Redesigning a minibinder for a TlpA family protein

The target is a TlpA family protein disulfide reductase from Acidobacteriota.

Target sequence: MRATARRAPDPALKSLDGQTHRLSALRGKIVVVSFWATWCAPCQEELPRLAQIAASYAGKPVEFVLVSIDDAKDRAKLQPALDRLHVPQQSWIGGDTDLMGRFGLGDIVPATAILDQQGEIVARIMGEARENDLRQPIDWLLAGKAGPTVPALTKRY

Starting binder: HISFREFIRRFRRLFREEWEEFRRMSREEQLRFLERFMREQGLSERSIENFLRYFRRYYRYIRRIKDEENLFKLLKSLFRYYAFPDYDDYDQ

Co-folded model of the target and the binder:
Amino acid sequence: MRATARRAPDPALKSLDGQTHRLSALRGKIVVVSFWATWCAPCQEELPRLAQIAASYAGKPVEFVLVSIDDAKDRAKLQPALDRLHVPQQSWIGGDTDLMGRFGLGDIVPATAILDQQGEIVARIMGEARENDLRQPIDWLLAGKAGPTVPALTKRY
Amino acid sequence: HISFREFIRRFRRLFREEWEEFRRMSREEQLRFLERFMREQGLSERSIENFLRYFRRYYRYIRRIKDEENLFKLLKSLFRYYAFPDYDDYDQ
Repeated sequence: MRATARRAPDPALKSLDGQTHRLSALRGKIVVVSFWATWCAPCQEELPRLAQIAASYAGKPVEFVLVSIDDAKDRAKLQPALDRLHVPQQSWIGGDTDLMGRFGLGDIVPATAILDQQGEIVARIMGEARENDLRQPIDWLLAGKAGPTVPALTKRY
Repeated sequence: HISFREFIRRFRRLFREEWEEFRRMSREEQLRFLERFMREQGLSERSIENFLRYFRRYYRYIRRIKDEENLFKLLKSLFRYYAFPDYDDYDQ
């Protein structure tokens, strides 16, 4: 009965280049939403792997979106951190733990949600996402949801 | 047994009070400080050992954080992941 898990929240968030984005603008694509912060050590180990996985989906209708939960005082640290980690994805800013909670991801980073082409959450990973935590739901969605469903929630600790 | 919420409330207070000393501690001193706090709160040996292992693993990132609030947020995450898991894998 609860509306907590199906449709992803759709706030207006800026990217580092000042542009405003909404997840609803990505309808038609599979969307991987990864919450991170510059102070988050496990995130810094996860992000390069996430970037490699994203590159393997180049040319497919799959979008990888980073959402920082850093406070505004730390905004200048975001791009240097992404550069150091060789992560080409832009990060959206202005996320917080309340937004993570609305995704059903708790309040601790890293955490990842995978959205179908209609913006519905089909998988949530609390903790460091492993390769199959991402590939299984993405590939299932690319195949039109053919075959066995994927776990709706994965805890990695 | 202490809940994560109560543990973190107590840690937040202690860490704020001890920040200036903590940031000057060596890694080993920081490990002992955190270990003592976890023991005082009654955490199991396994939870303590697990947390300290990951603190060491992530130390290259921890040492670079100069902001008290941000280091607290990281430590909160590490406590949640490694000292307060569901205990499904190892506490049974």

Every structure here is a computed model, and every binding outcome is a prediction drawn from those models rather than a measurement.

Q: Where does the R64F+L74K variant land relative to the starting binder?

A: Far below it in predicted binding, with no reliable docked arrangement. Binder L74, in helix 4, rests against target C40 and A41, and lysine may bring an unpaired charge into that snug spot. R64F, in helix 3, could also contribute. The start remains the running best.

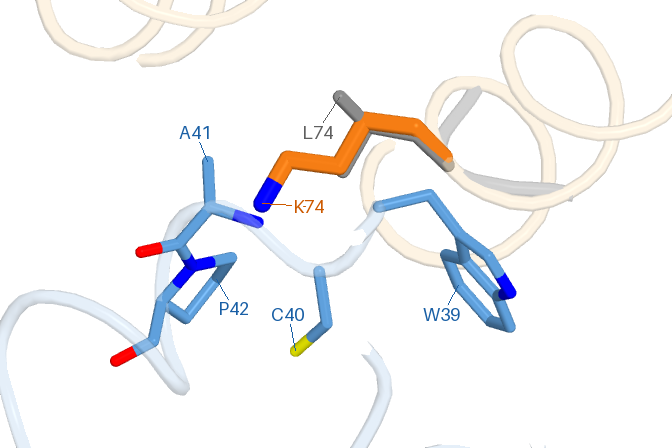
L74K overlaid on the earlier design's pose near target W39, C40, A41 and P42, with the old side chain gray, the new one orange and target residues blue. In every panel, a dashed line is a polar contact in that particular model; only those that persist from model to model count as bonds in the text.

Q: Does Y61F+R64M do anything to predicted binding?

A: Not really, so neither change is kept. Without its hydroxyl, the binder's helix 3 ring at 61 still touches target A41 and Q44, trading E45 for W39 and C40. Methionine removes the like-charge pairing of binder R64 with target R84 but finds no lasting partner.

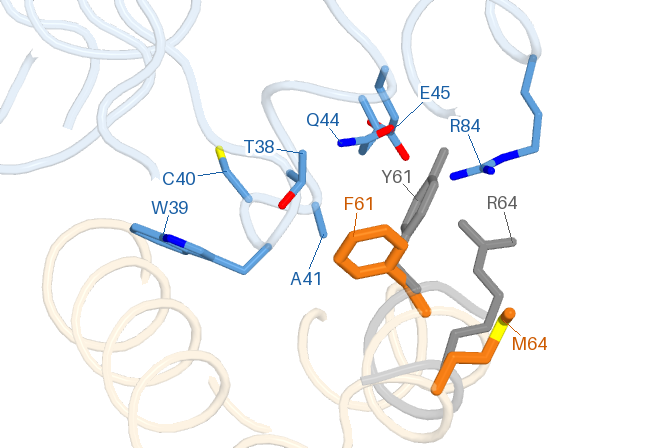
Y61F+R64M beside target W39, C40, A41, Q44, E45 and R84.

Q: Is R64E+L74N neutral as far as binding goes?

A: No, it is predicted to help, and becomes the running best. Binder N74 lies against target W39 and hydrogen-bonds to the backbone of A41, which leucine's side chain cannot do. Binder S77 also gains a bond to the target's V109 backbone. Binder E64 has no steady contact but ends the likely repulsion from target R84. Since methionine did that too without a gain, N74 seems the likelier contributor, though it is not tested alone.

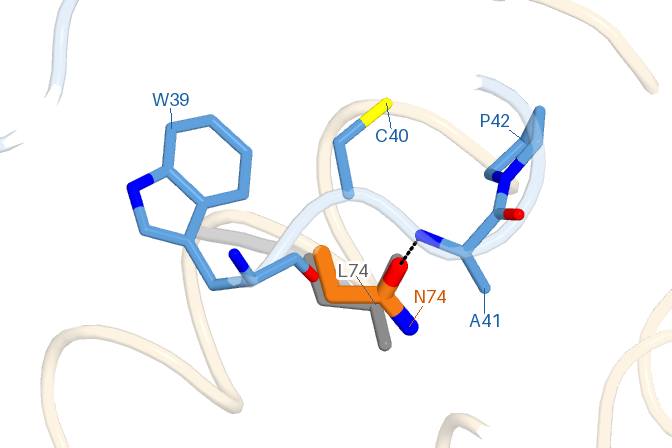
L74N beside target W39, C40, A41 and P42.

Q: Relative to the running best, is R57S+K73E a tighter or a looser binder?

A: Much looser, by prediction, and the model cannot place it convincingly. In the running best, binder R57 in helix 3 forms a salt bridge with target E128, while binder K73 in helix 4 pairs with target D71 and leans on W39. Serine gives up the former bridge, and glutamate would put a negative charge beside D71, a plausible source of repulsion.

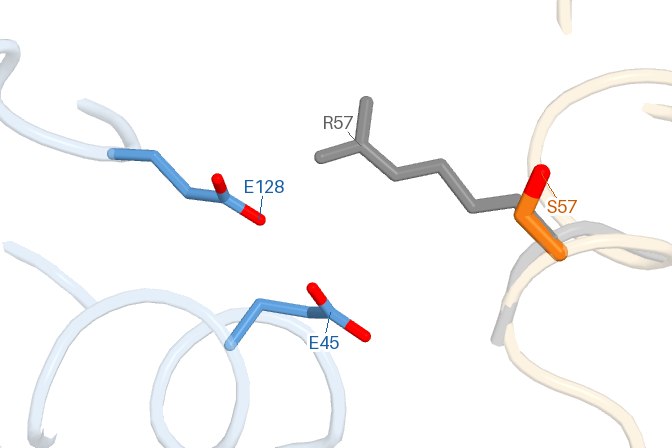
R57S overlaid on the earlier design's pose near target E45 and E128.

Q: Does Y81L+D86G push affinity up or down?

A: Up, the model predicts, and both changes are carried forward. Binder Y81, in helix 4, hydrogen-bonds to the target backbone at I108, P110 and G127. Leucine surrenders those bonds and nestles among target P42, I108 and Y157, suggesting that a nonpolar fit is enough here. In the binder's tail, D86 has no steady partner, whereas flexible G86 makes a backbone-to-backbone hydrogen bond with target Y157. Either change could account for the gain.

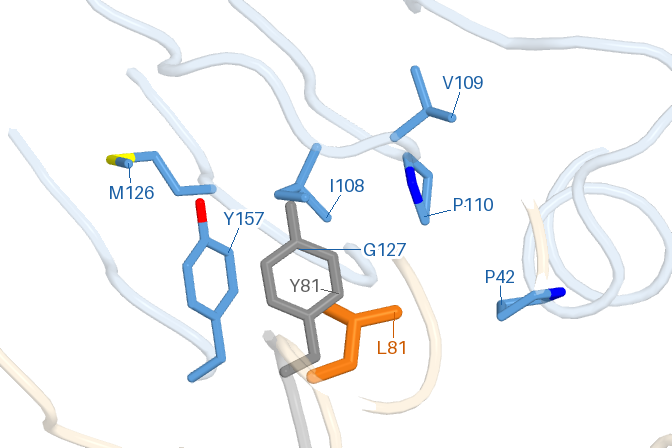
Y81L among target P42, I108, P110, G127 and Y157.

Q: Where does N70F+K73H land relative to the running best?

A: Far below it in predicted binding. Both helix 4 replacements still touch target W39, but binder F70 cannot make asparagine's hydrogen bond to target D74, and H73 loses the salt bridge to target D71. Binder I65 also leaves W39, and binder D67 loses its bridge to target K73. A bulky ring at 70 may disturb this whole polar corner.

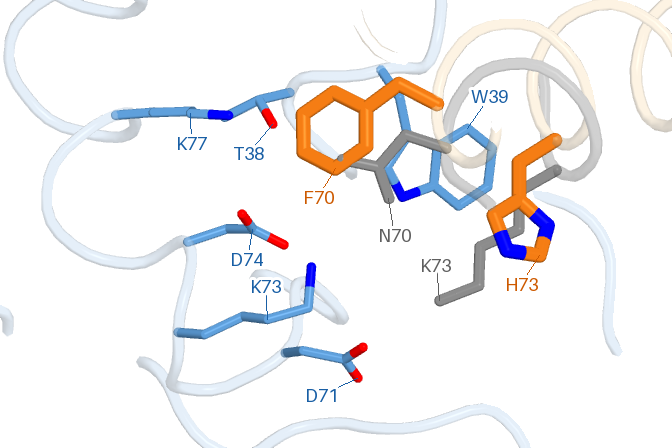
N70F+K73H beside target W39, D71, K73, D74 and K77.

Q: Does Y58W+D67E have any effect on binding?

A: Yes, it is predicted to weaken it. In binder helix 3, tryptophan keeps tyrosine's contacts with target A41, P42 and E45 but drops the hydrogen bond to E128. Binder R60 and Y61 lose their hold on target E45, perhaps because the larger ring crowds them. Binder loop residue E67 bridges to target K73 and K77, but also approaches the like-charged D74.

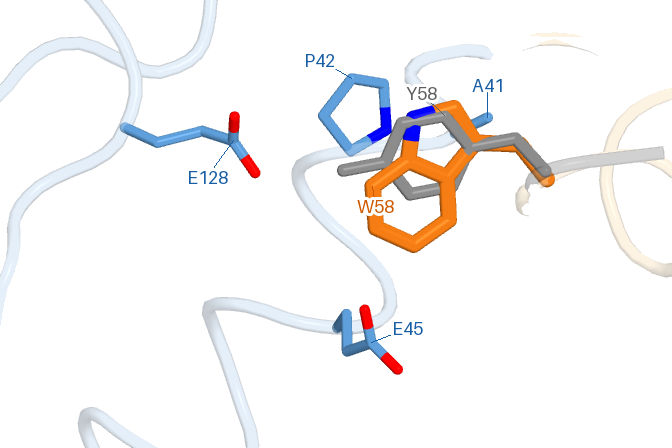
Y58W beside target A41, P42, E45 and E128.

Q: Is N74T+R80Q a neutral change?

A: No, the prediction is that it hurts. Binder T74 hydrogen-bonds to the target's W39 backbone, but gives up asparagine's bond to A41 and its snug contact with W39. Binder Q80, in helix 4, touches target I108 and Y157 just as arginine does. The contacts point toward position 74, although the lost charge at 80 may matter too.

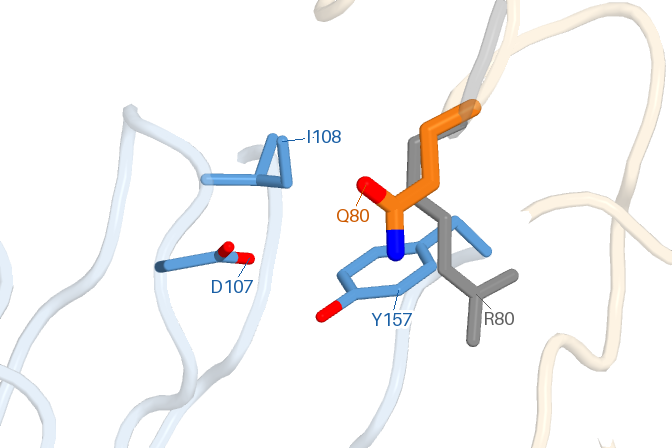
R80Q beside target D107, I108 and Y157.

Q: Is K73Y+P85S tighter or looser than the running best?

A: Neither; predicted affinity is about the same, and the running best stands. Binder Y73 stays against target W39 without the bridge to D71. In the tail, binder S85 makes fuller contact with target Y157 than proline does, while G86 loses its bond there. The D71 bridge thus looks dispensable, which suggests that its loss alone does not explain the N70F+K73H result.

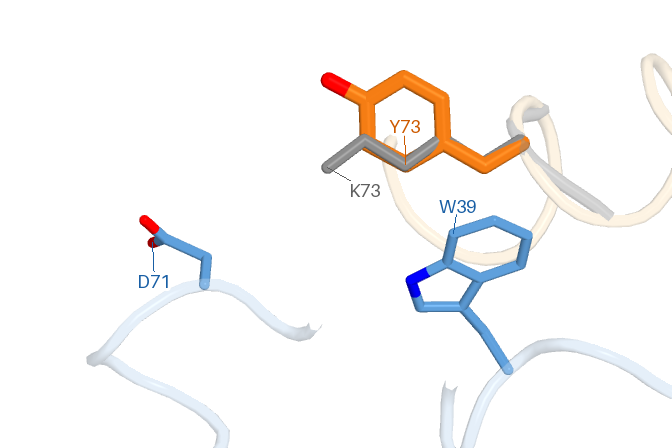
K73Y beside target W39 and D71.

Q: Which way does I65V+L78P move affinity?

A: Sharply down in the prediction, leaving no trustworthy model of the complex. Binder I65, in a loop, touches target W39, and binder L78 touches target P42. Valine shortens the loop residue's reach, but proline is the stronger suspect: lacking a backbone NH, it may kink helix 4, which carries much of the interface.

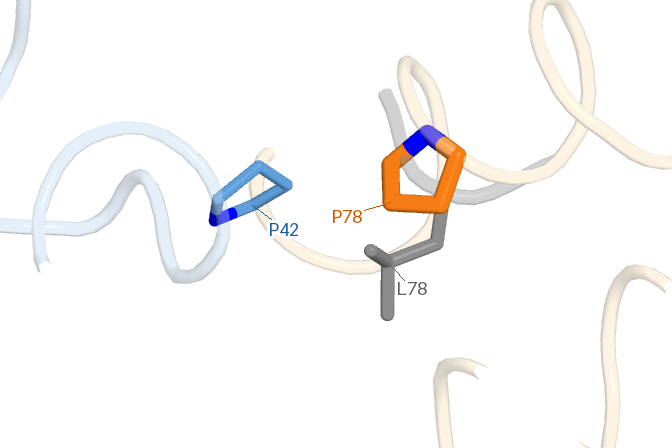
L78P overlaid on the earlier design's pose near target P42.

Q: How does Y58L+L78M compare with the running best?

A: It comes out above it in predicted binding and takes its place. Binder L58 covers target A41, P42 and E45 without tyrosine's bond to E128, and M78 keeps the contact with P42. Binder Y82 now reaches target P42 too, and R57 settles against E45, although R60 loses its bridge there. The smaller leucine and pliable methionine may together let the helices seat more closely.

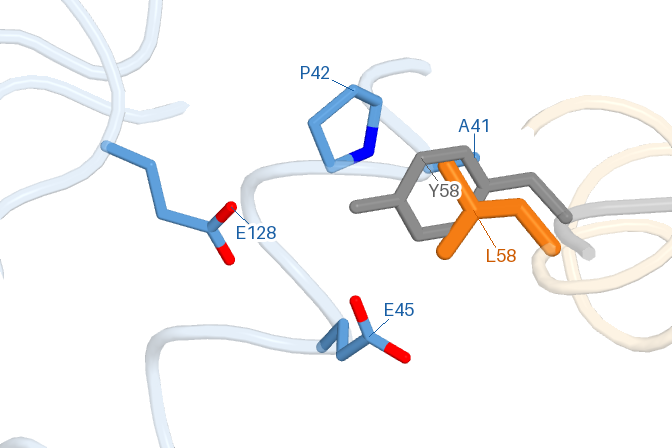
Y58L beside target A41, P42, E45 and E128.

Q: Does R60M+Y82R alter binding at all?

A: Yes, it is predicted to weaken it greatly, and no dependable binding arrangement emerges. Binder R60, in helix 3, only grazes target E45, while Y82 in helix 4 lies against target P42. Putting a charge in place of that ring, beside a nonpolar proline, seems the likelier problem.

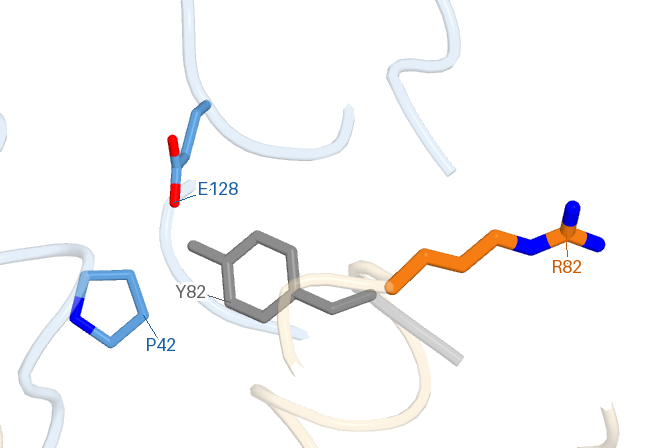
Y82R near target P42 and E128.

Q: Is L58V+S77L neutral for binding?

A: No, it is detrimental in the model. The shorter binder V58 no longer reaches target P42. In helix 4, binder L77 touches target W39, C40 and P42 but sacrifices serine's hydrogen bond to the V109 backbone, and binder K76 slips off target I108. The new greasy contacts apparently do not cover these losses.

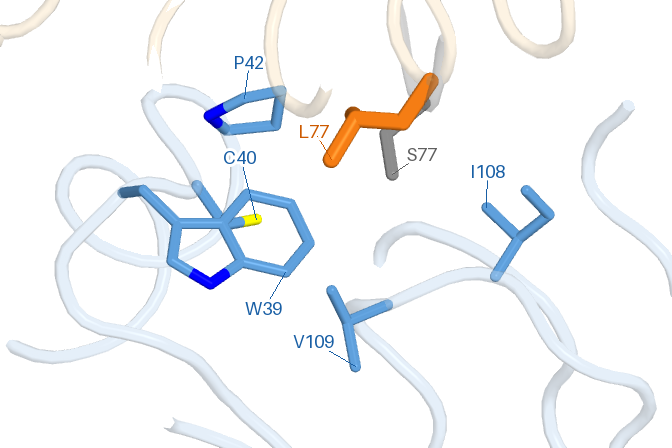
S77L among target W39, C40, P42, I108 and V109.

Q: Does R57Y+I65L make a tighter or a looser binder?

A: Neither; predicted affinity roughly matches the running best, which stays. Binder Y57 still lies against target E45, with a hydrogen bond replacing the salt bridge, and L65 keeps the contact with target W39. Binder R60 and Y61 gain polar links to E45, which may compensate for the missing charge.

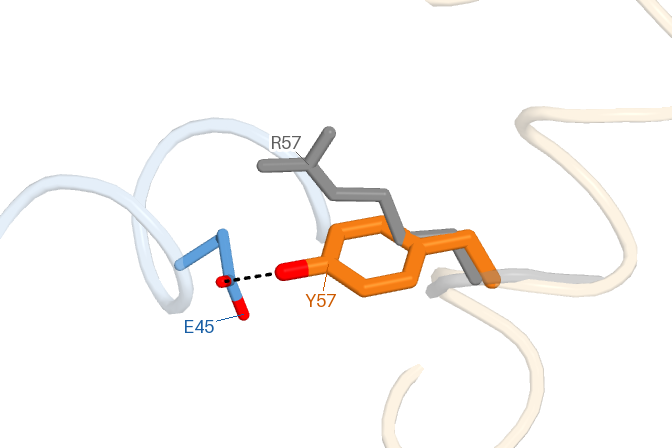
R57Y beside target E45.

Q: Does R57D+Y82T raise or lower affinity?

A: It lowers predicted affinity and is set aside. Neither new binder residue holds a steady contact. Aspartate is short and shares the charge of target E45, and threonine is probably too small to reach P42. Binder Y54 moves onto target P42 and E128, and R60 bridges to E45, but this seems insufficient.

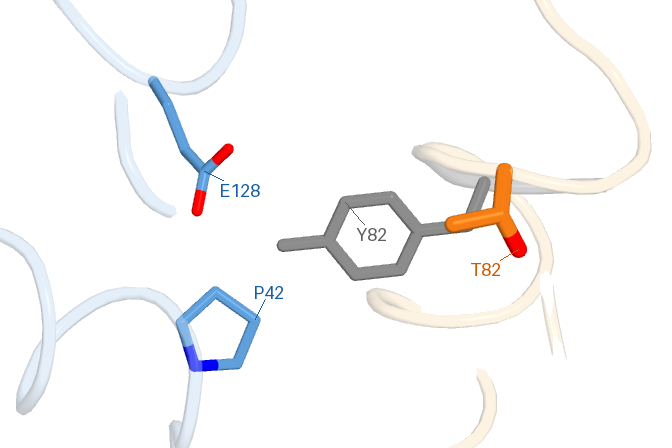
Y82T near target P42 and E128.

The overall best design comes from the Y58L+L78M step and carries Y58L+R64E+L74N+L78M+Y81L+D86G. It is predicted to bind far better than the start, with a confidently modelled interface.

Final binder: HISFREFIRRFRRLFREEWEEFRRMSREEQLRFLERFMREQGLSERSIENFLRYFRRLYRYIREIKDEENLFKNLKSMFRLYAFPGYDDYDQ

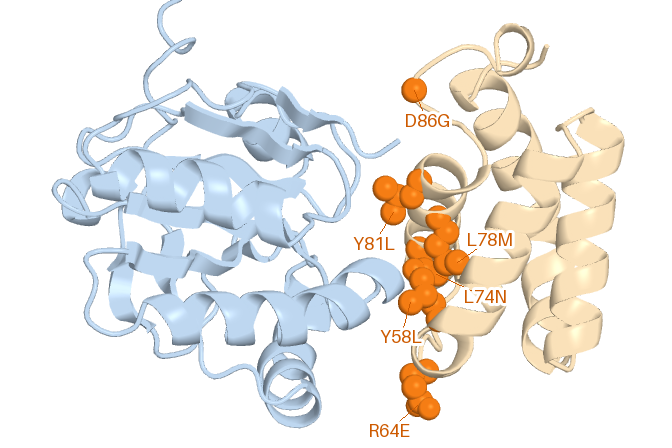
The final complex, with the target pale blue, the binder pale orange and the side chains that differ from the start as orange spheres.

What does this target want? Changes always come in pairs here, so single-position preferences are inferences. The predictions favor nonpolar cover over target A41, P42, I108 and Y157, supplied by binder L58, M78, L81 and Y82, with an aromatic ring at 61 and the long side chain of R80 alongside. They also favor compact polar side chains at binder N70, N74 and S77, bonding to target D74 and the backbones of A41 and V109. Glycine at binder 86 accompanies a backbone bond to target Y157.

Around target W39, isoleucine or leucine serves at binder 65, and lysine or tyrosine at 73. Target E45 accepts arginine or tyrosine at binder 57. The predictions argue against acids at binder 57 or 73, lysine at 74, bulk at 70 or 77, tryptophan or valine at 58, losing the ring at 82, and proline within helix 4.